How does an antibody grip a surface that offers both charges at close range? The site lies on a thiosulfate sulfurtransferase-like domain from Leporidae, the family of rabbits and hares. Acidic E37 and E38 sit on a helix that runs into the small alanines A39, A40 and A41. Basic R90 and R91 lie on a second helix, just past a loop containing Q87, M88 and G89. A third helix supplies R115, L118 and E119. A binder therefore has to place charge carefully, cover small greasy patches and avoid burying polar groups without partners. Structures and binding effects alike are computed here; they are plausible predictions, not measurements.

Target: MAGGARAPSSAPTVSLPELRSLLAAGRARLFDVRSREEAAAGTIPGALNIPVSELESALQMEPAAFQARYSAQKPTLEEENLVFFCQMGRRGSQAAQLARKLGYTGARNYAGAYREWLEQQG

The binder is an antibody Fv, numbered sequentially along each chain rather than by an antibody scheme.

Starting design: VH: QVQLQESGPGLVKPSETLSLTCAVSGHTITRRDFWGWIRQPPGRGLEWIGSIYNRGITYTNPSLKSRATISVDTSKNQFSLKLNSVTAADTAVYYCARINRAYLMLDYWGQGTLVTVSS VL: DIQLTQSPSFLSASVGDRVTIICRASQGIDLDLAWYQQKPGKAPKLLIYAVDKLQSGVPSRFSGSGSGTEFTLTISSLQPEDFATYYCQQSFSLRFTFGQGTKVEIK

Computed backbone of the complex, before any changes:
Amino acid sequence: MAGGARAPSSAPTVSLPELRSLLAAGRARLFDVRSREEAAAGTIPGALNIPVSELESALQMEPAAFQARYSAQKPTLEEENLVFFCQMGRRGSQAAQLARKLGYTGARNYAGAYREWLEQQG
Amino acid sequence: QVQLQESGPGLVKPSETLSLTCAVSGHTITRRDFWGWIRQPPGRGLEWIGSIYNRGITYTNPSLKSRATISVDTSKNQFSLKLNSVTAADTAVYYCARINRAYLMLDYWGQGTLVTVSS
Amino acid sequence: DIQLTQSPSFLSASVGDRVTIICRASQGIDLDLAWYQQKPGKAPKLLIYAVDKLQSGVPSRFSGSGSGTEFTLTISSLQPEDFATYYCQQSFSLRFTFGQGTKVEIK
Repeated sequence: MAGGARAPSSAPTVSLPELRSLLAAGRARLFDVRSREEAAAGTIPGALNIPVSELESALQMEPAAFQARYSAQKPTLEEENLVFFCQMGRRGSQAAQLARKLGYTGARNYAGAYREWLEQQG
Repeated sequence: QVQLQESGPGLVKPSETLSLTCAVSGHTITRRDFWGWIRQPPGRGLEWIGSIYNRGITYTNPSLKSRATISVDTSKNQFSLKLNSVTAADTAVYYCARINRAYLMLDYWGQGTLVTVSS
Repeated sequence: DIQLTQSPSFLSASVGDRVTIICRASQGIDLDLAWYQQKPGKAPKLLIYAVDKLQSGVPSRFSGSGSGTEFTLTISSLQPEDFATYYCQQSFSLRFTFGQGTKVEIK
């Protein structure tokens, strides 16, 4: 039996206006957790693509290995504004929850997701 | 309102290339638009052929074994399908469609054109 | 490759009946599921997208639900004009798959 009731949970979220502000200020690291095929067809500018299926492994690897694999510095546990998103919101929520469980307390979900980004960008 | 219309030969000989064009009206094609091709053999279900996405990136149905090529001609406001090495199994009604960028569904369809592969 | 299996493949029902069509995916597809109606000789018409969002102009008797790998299309009170074949479609990771279709006949 489960050790307790599984409650609905969601990672903290960030709204589109706040995300735009953070990106304009250079204050957020943005992670596209969709598949490589999805990201290749377009993503939010500056996003690093790490499919949700490999995110746990990615966040647990050595910093040098992360740099070699993703051509970016591995986030530190203390970084604020680690923002995860996907197409519709569910994978982004999974990603932010996973990152927080691994100690990344600055992880948040862009719940509006790529669909909202595209709708609002026209 | 966006309207789509397929055109091309209705009869293609085996081993040749099936070529179809989709004319788009009510909308000027941009490199950000997503377009798809779907077919339906007579009396059968719908089968995705392939799609063209941002910057011309294409993905096609693996069952077609790389025989399908999709392209966009912005100067003519059209996109196209080429399916090479056709057989009788490629006989179908061919549809072009717009893929909604945000929700990835097929919100506008052409009326369909029957292509028969026969000698 | 994500397979979609619809059930039933064929059904016959009376006007006024509640009709439910099930679409089952071979793996999770998030909310990337749509439903289409196709009448003989016509192109498919979008009914539902993102699992449960009703396309503009579609009668409210149509609704969608589901999550994970199982999704439903419901017609709350079947009308004579609802005679058609219905398809589910997934677009997860920009690759499309259609279910095999469900033909609905009115008794």

In this first working design, heavy Y53, N54, I57 and Y59 cover the E37 to A41 helix. Heavy R101, A102, Y103 and L104 reach Q87, M88 and the third helix. Light D30, L31 and D32 face M88 and the arginines, while light F92, S93 and L94 lie near R91, S35 and E38. Each variant below changes the working design, which is replaced only when a variant ranks higher.

What happens when CDR-H2 carries the slightly smaller heavy I57->V?

Result: predicted binding is about the same, and the working design stays. I57 packs against the target's A40, whereas V57 hardly reaches it. Both side chains are greasy and similar in size, so the lost contact is probably a minor one.

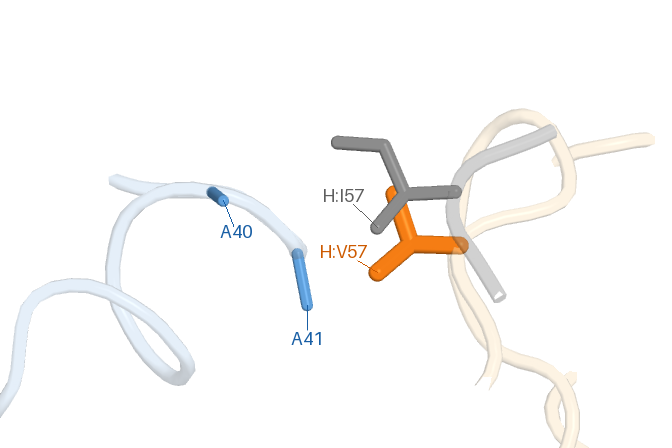
Close-up of heavy I57->V beside target A40 and A41, with the old side chain gray, the new one orange and the target's residues blue. Here and below, any dashes link polar atoms that lie close in one sampled model; the text counts only contacts that most of the models share.

In CDR-H3, how does heavy A102->E affect binding?

Result: this variant ranks far lower, so A102 remains. In the working design, the backbone of A102 hydrogen-bonds to the target's Q87 and its small side chain packs on R115. With E102 the model gives no pose that can be trusted, so new contacts cannot be read. A likely reason is that a larger, charged side chain does not fit where alanine does.

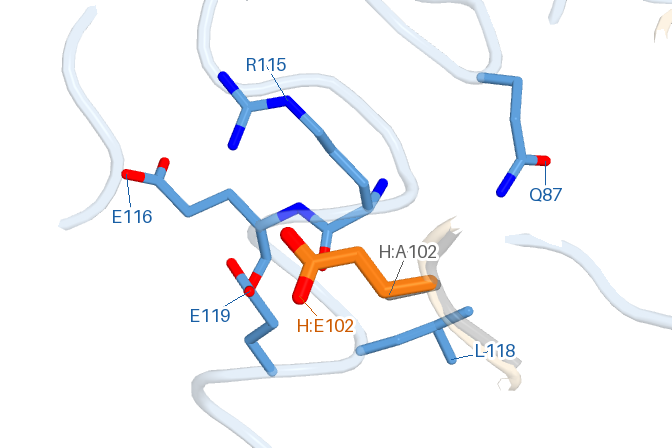
Close-up of heavy A102->E, laid onto the earlier design's pose, near target Q87, R115, E116, L118 and E119.

Now take CDR-L3: what does light S93->N do?

Result: the substitution is predicted to strengthen binding, and N93 enters the working design. Both S93 and N93 hydrogen-bond to the target's S35, but asparagine gives up the serine's packing on E38. The listed contacts therefore do not explain the gain.

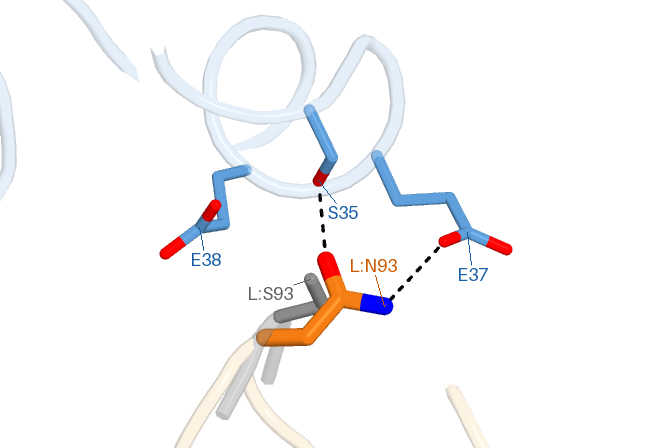
Close-up of light S93->N with target S35, E37 and E38.

Next door, what follows from light L94->F?

Result: predicted binding is weaker, and L94 is kept. Leucine packs on the target's E38; phenylalanine does so too and adds A41. Elsewhere, heavy Y53 gains a hydrogen bond to the backbone of A41 and heavy A102 gains packing on L118, while heavy N54 loses its packing on A41. More contact does not mean a better rank here; the bulkier ring may simply suit this spot less well.

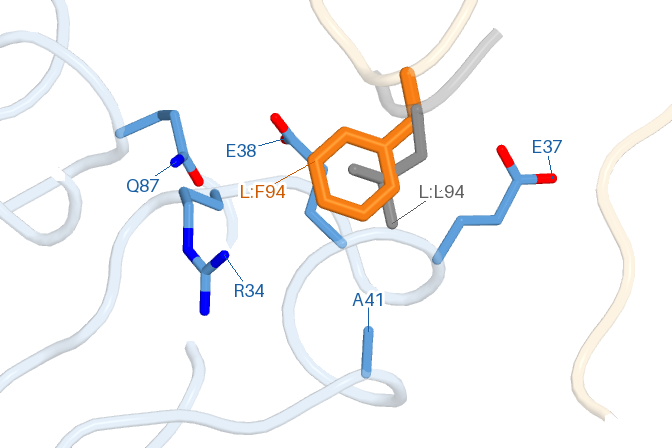
Close-up of light L94->F with target R34, E37, E38, A41 and Q87.

Two aromatic positions change together in heavy Y53->H / light F92->Y. Where does the variant rank?

Result: it ranks lower, and neither substitution is kept. Heavy Y53, in CDR-H2, packs on the target's A41, and H53 nearly loses that contact. Light Y92, in CDR-L3, still packs on R91 as F92 does. The weaker contact at position 53 may contribute, but the pair does not separate the two effects.

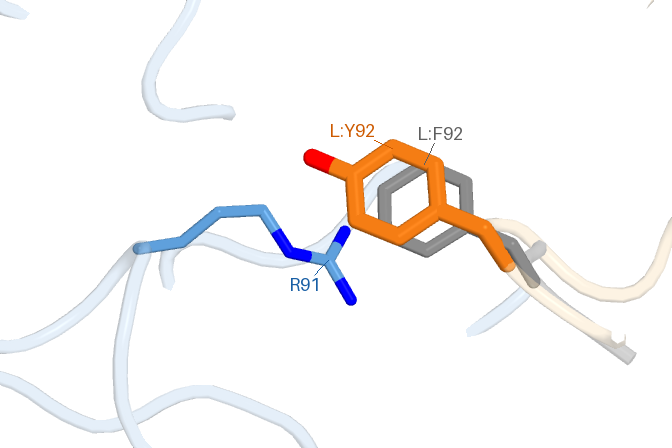
Close-up of light F92->Y beside target R91.

What is the combined effect of heavy F34->L / heavy Y103->H / light G28->Q / light L94->H?

Result: predicted binding is much weaker, and the working design is unchanged. Heavy H103 keeps the hydrogen bond and packing to the target's E119 but loses Y103's packing on M88 and R115. Light H94 still packs on E38. Heavy F34 in CDR-H1 and light G28 in CDR-L1 make little contact before or after, and heavy N54 and I57 lose their packing on A41 and A40. The smaller ring at 103 may cost coverage, though four substitutions share the result.

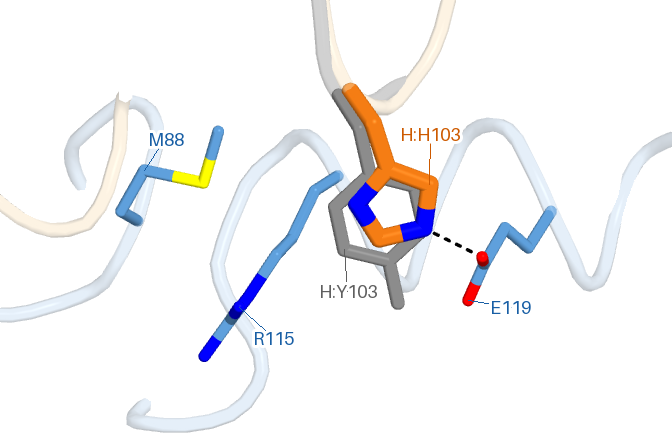
Close-up of heavy Y103->H with target M88, R115 and E119.

In CDR-L1, light D30->E keeps the negative charge and lengthens the side chain. How does it rank?

Result: it ranks lower, so D30 stays. In the current model, D30 hydrogen-bonds to the backbone of the target's R90 and packs on that residue. E30 packs on both R90 and R91, hydrogen-bonds to the backbone of R91 and forms a salt bridge with it; heavy A102 also gains packing on E119. This looks richer on paper, so the contacts do not account for the loss. Charge alone is evidently not enough in the prediction, and the extra length may matter.

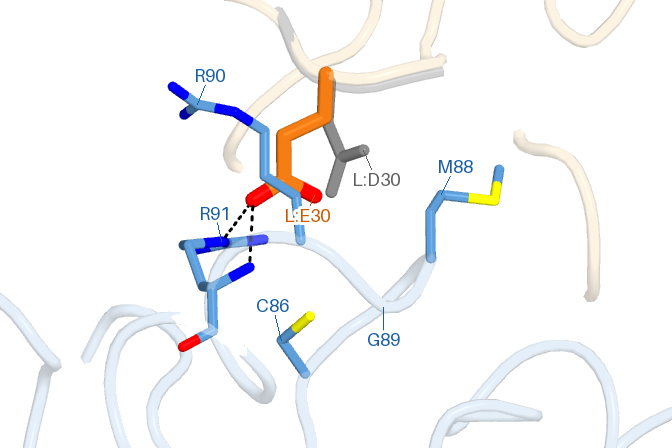
Close-up of light D30->E with target C86, M88, G89, R90 and R91.

How does the working design respond to heavy F34->H / light F92->L?

Result: the pair is predicted to strengthen binding, and both substitutions are carried forward. Heavy F34 has only a marginal contact with the target's A41, and H34 has none that is steady. Light L92 keeps the packing on R91 without an aromatic ring. Light D30 now forms a salt bridge with R91 and a hydrogen bond to the backbone of M88, losing its packing on R90, while heavy Y53 loses A41. The better-placed charge may help, but the credit cannot be divided between the two substitutions.

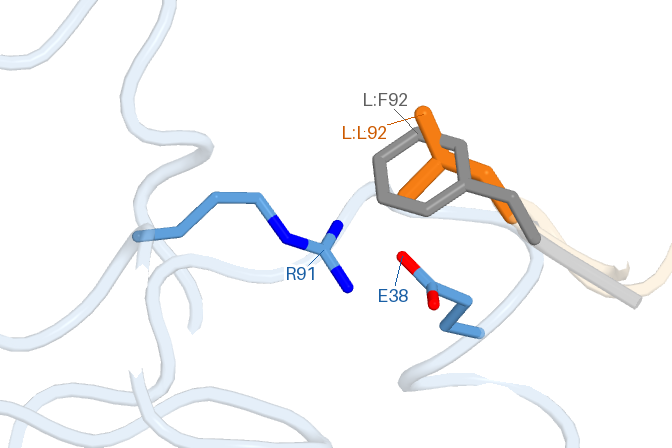
Close-up of light F92->L with target E38 and R91.

Three neighbors in CDR-H3 and one residue in CDR-L1 change in heavy R101->Q / heavy A102->G / heavy Y103->W / light G28->N. What is the outcome?

Result: predicted binding is weaker, and none of the four is adopted. The backbone of Q101 gains a hydrogen bond to the target's Q87. G102 keeps its own backbone bond there but loses packing on R115. W103 retains M88, R115 and the hydrogen bond to E119, but not the packing on E119. Light N28 has no steady contact, and light D30 loses several contacts around M88 and R90. Those losses may matter, yet no single substitution can be blamed.

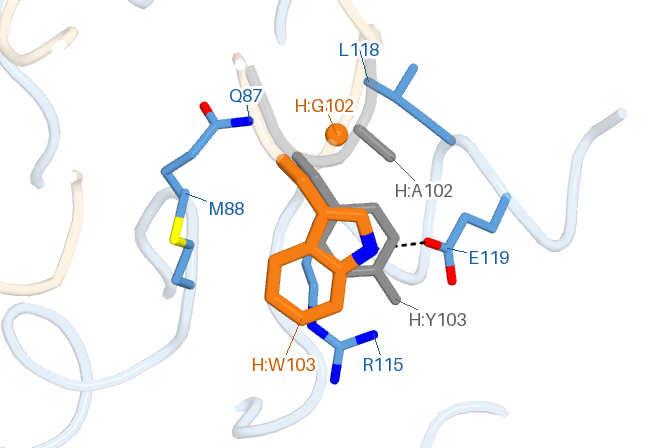
Close-up of heavy Y103->W and heavy A102->G with target Q87, M88, R115, L118 and E119.

Heavy R55 in CDR-H2 is a charged residue. What does heavy R55->L do?

Result: the variant ranks lower, and R55 remains. Neither arginine nor leucine touches the target steadily. In the new model, heavy Y59 loses its hydrogen bond to the backbone of E37 and light L92 loses its packing on R91. Whether these shifts cause the drop is unclear; direct contacts at position 55 do not explain it.

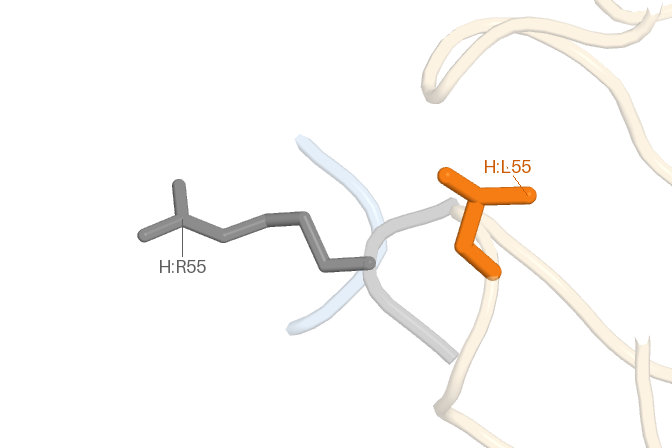
Close-up of heavy R55->L, with the old binder laid onto the new pose and no target residue close enough to be drawn.

What does the working design make of heavy N54->D / heavy Y59->W / light G28->P / light L94->V?

Result: predicted binding is much weaker, and all four are set aside. Heavy D54 still packs on the target's A41 but loses N54's hydrogen bond to that residue's backbone. W59 packs on E37 without Y59's hydrogen bond to its backbone. Light V94 packs on E37 and E38, P28 makes no steady contact, and heavy Y53 regains A41. A plausible factor is the negative charge of D54 on a side of the target already rich in glutamate, though the combination leaves this unproven.

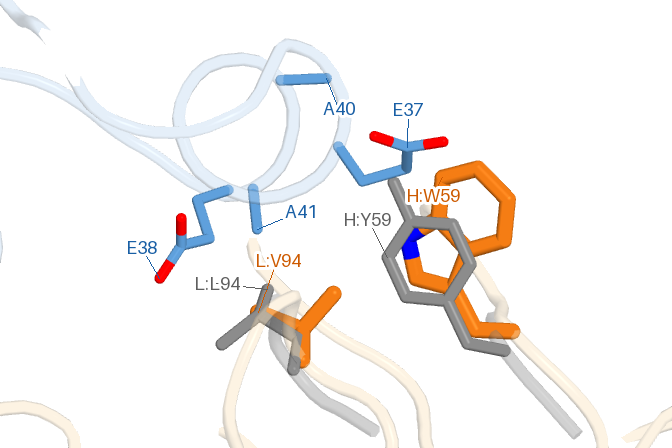
Close-up of light L94->V and heavy Y59->W with target E37, E38, A40 and A41.

Can new charges on the light chain pair with the arginines? Consider heavy Y59->S / light D32->T / light L92->E / light N93->D.

Result: the variant is predicted to weaken binding, and the working design holds. Light E92 does form a salt bridge with the target's R90, and D93 forms one with R91. But D93 also sits close to E38, a like charge, and gives up N93's hydrogen bond to S35 and backbone hydrogen bond to E38. Heavy S59 loses Y59's contacts with E37, and light T32 nearly loses M88. Repulsion at E38 may offset the new pairs, but four changes are mixed here.

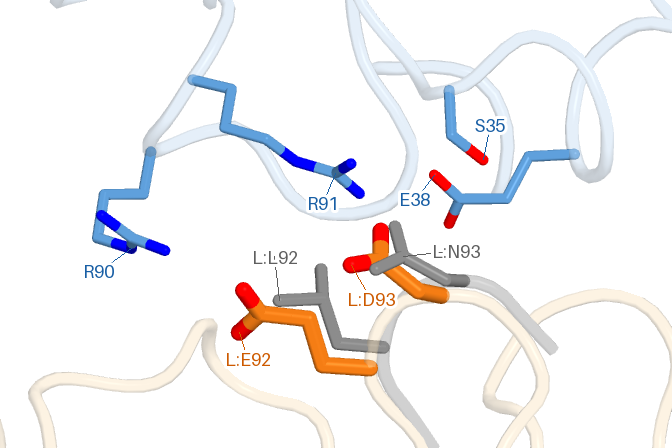
Close-up of light N93->D and light L92->E with target S35, E38, R90 and R91.

What does heavy Y59->S do by itself?

Result: predicted binding is essentially unchanged, and Y59 stays for now. Tyrosine packs on the target's E37 and hydrogen-bonds to its backbone; serine does neither. Light N93 gains packing on S35. The model thus assigns little net value to the tyrosine's visible contacts.

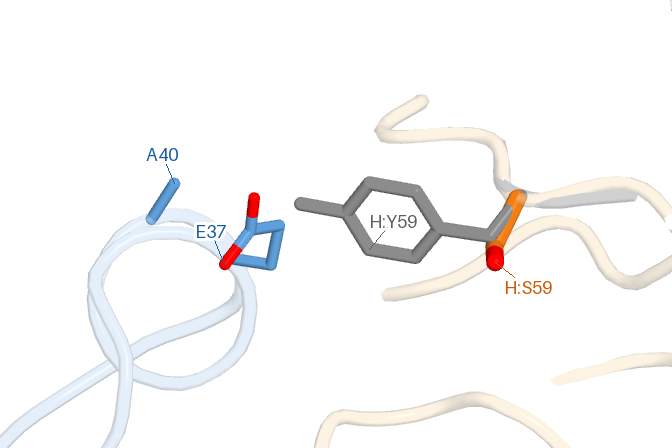
Close-up of heavy Y59->S with target E37 and A40.

The same serine now comes with three other changes: heavy Y59->S / heavy N100->H / light L31->G / light D32->T. How does this group fare?

Result: predicted binding is stronger, and all four become part of the working design. Heavy S59 again loses E37, and position 100 in CDR-H3 has no steady target contact before or after. In CDR-L1, G31 gives up most of L31's packing on the target's M88, while T32 keeps D32's packing there. Heavy A102 gains L118. Removing the charge at 32 while keeping that packing may help beside greasy M88, but the group does not isolate it.

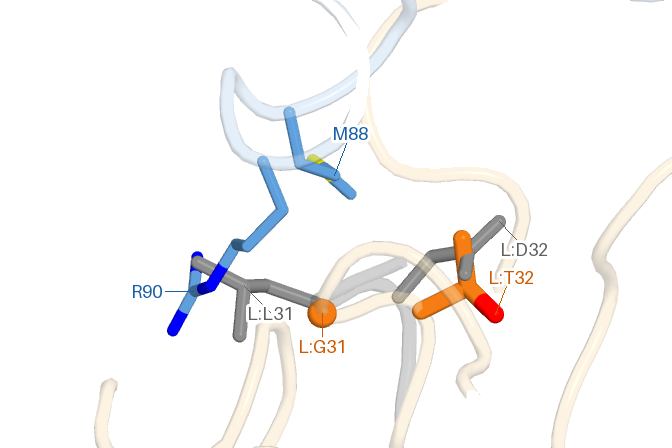
Close-up of light D32->T and light L31->G with target M88 and R90.

What becomes of the working design with heavy R101->N / heavy L104->I / light D30->T / light L92->F?

Result: this variant ranks far lower, and nothing is carried forward. Before the change, D30 hydrogen-bonds to the backbone of the target's Q87, M88, G89 and R90 and forms a salt bridge with R91; heavy R101 packs on L118, heavy L104 on Q87 and light L92 on R91. Afterward, no placement is reliable enough to read contacts from. Threonine cannot supply aspartate's charge, a likely part of the loss, but the four effects remain tangled.

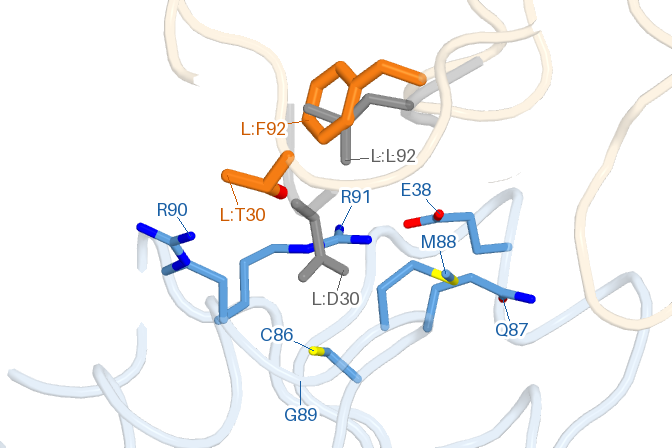
Close-up of light D30->T and light L92->F with target E38, C86, Q87, M88, G89, R90 and R91.

Finally, what do heavy Y103->M / light G31->Y do together?

Result: the pair ranks lower, so Y103 and G31 remain. M103 still packs on the target's M88 and R115 but loses both the packing and the hydrogen bond to E119, which its side chain cannot replace. Light Y31 gains packing on M88 and R90, while light T32 loses M88. The missing polar partner for E119 is a reasonable suspect, not an isolated cause.

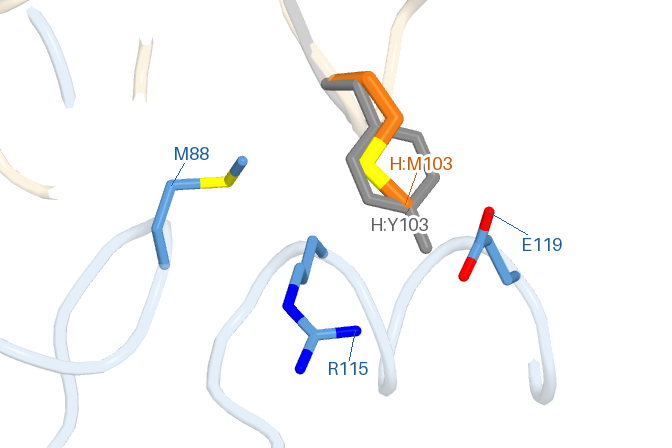
Close-up of heavy Y103->M with target M88, R115 and E119.

The overall best is therefore the working design formed with heavy S59 and H100 and light G31 and T32. It also carries heavy H34 and light L92 and N93 from earlier, and its predicted binding is far stronger than the starting design's.

Final design: VH: QVQLQESGPGLVKPSETLSLTCAVSGHTITRRDHWGWIRQPPGRGLEWIGSIYNRGITSTNPSLKSRATISVDTSKNQFSLKLNSVTAADTAVYYCARIHRAYLMLDYWGQGTLVTVSS VL: DIQLTQSPSFLSASVGDRVTIICRASQGIDGTLAWYQQKPGKAPKLLIYAVDKLQSGVPSRFSGSGSGTEFTLTISSLQPEDFATYYCQQSLNLRFTFGQGTKVEIK

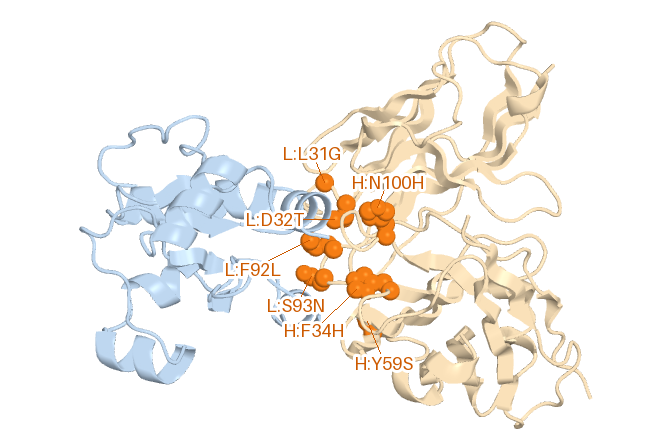
The whole final complex, with the target pale blue, the binder pale orange and the side chains that differ from the start shown as orange spheres.

What does this target want from a binder? The predictions favor a short acid at light 30, where aspartate meets the 87 to 90 backbone and R91: glutamate alone ranks lower, and threonine falls within a much weaker group. They favor a small residue at heavy 102, next to Q87 and R115. Glutamate there is strongly disfavored, while glycine is tested only in company. Tyrosine at heavy 103 spans M88, R115 and E119; histidine, tryptophan and methionine all appear in weaker variants, though never alone.

Near S35 and E38, asparagine at light 93 is favored over serine, and aspartate appears only in a weaker group. Leucine at light 94 outranks phenylalanine directly; histidine and valine are less clearly judged. Leucine at light 92 covers R91 in the best design, but its benefit is never separated from heavy H34. At heavy 54, asparagine bonds to the A41 backbone, and aspartate is doubtful. Heavy 57 needs only a modest greasy side chain, and heavy 59 tolerates serine. Heavy R55 is worth keeping despite having no steady contact.

The broader lesson is to avoid bulk or charge at heavy 102 and to be wary of extra acids near E37 and E38. A longer list of contacts, or even a new salt bridge, does not guarantee stronger predicted binding.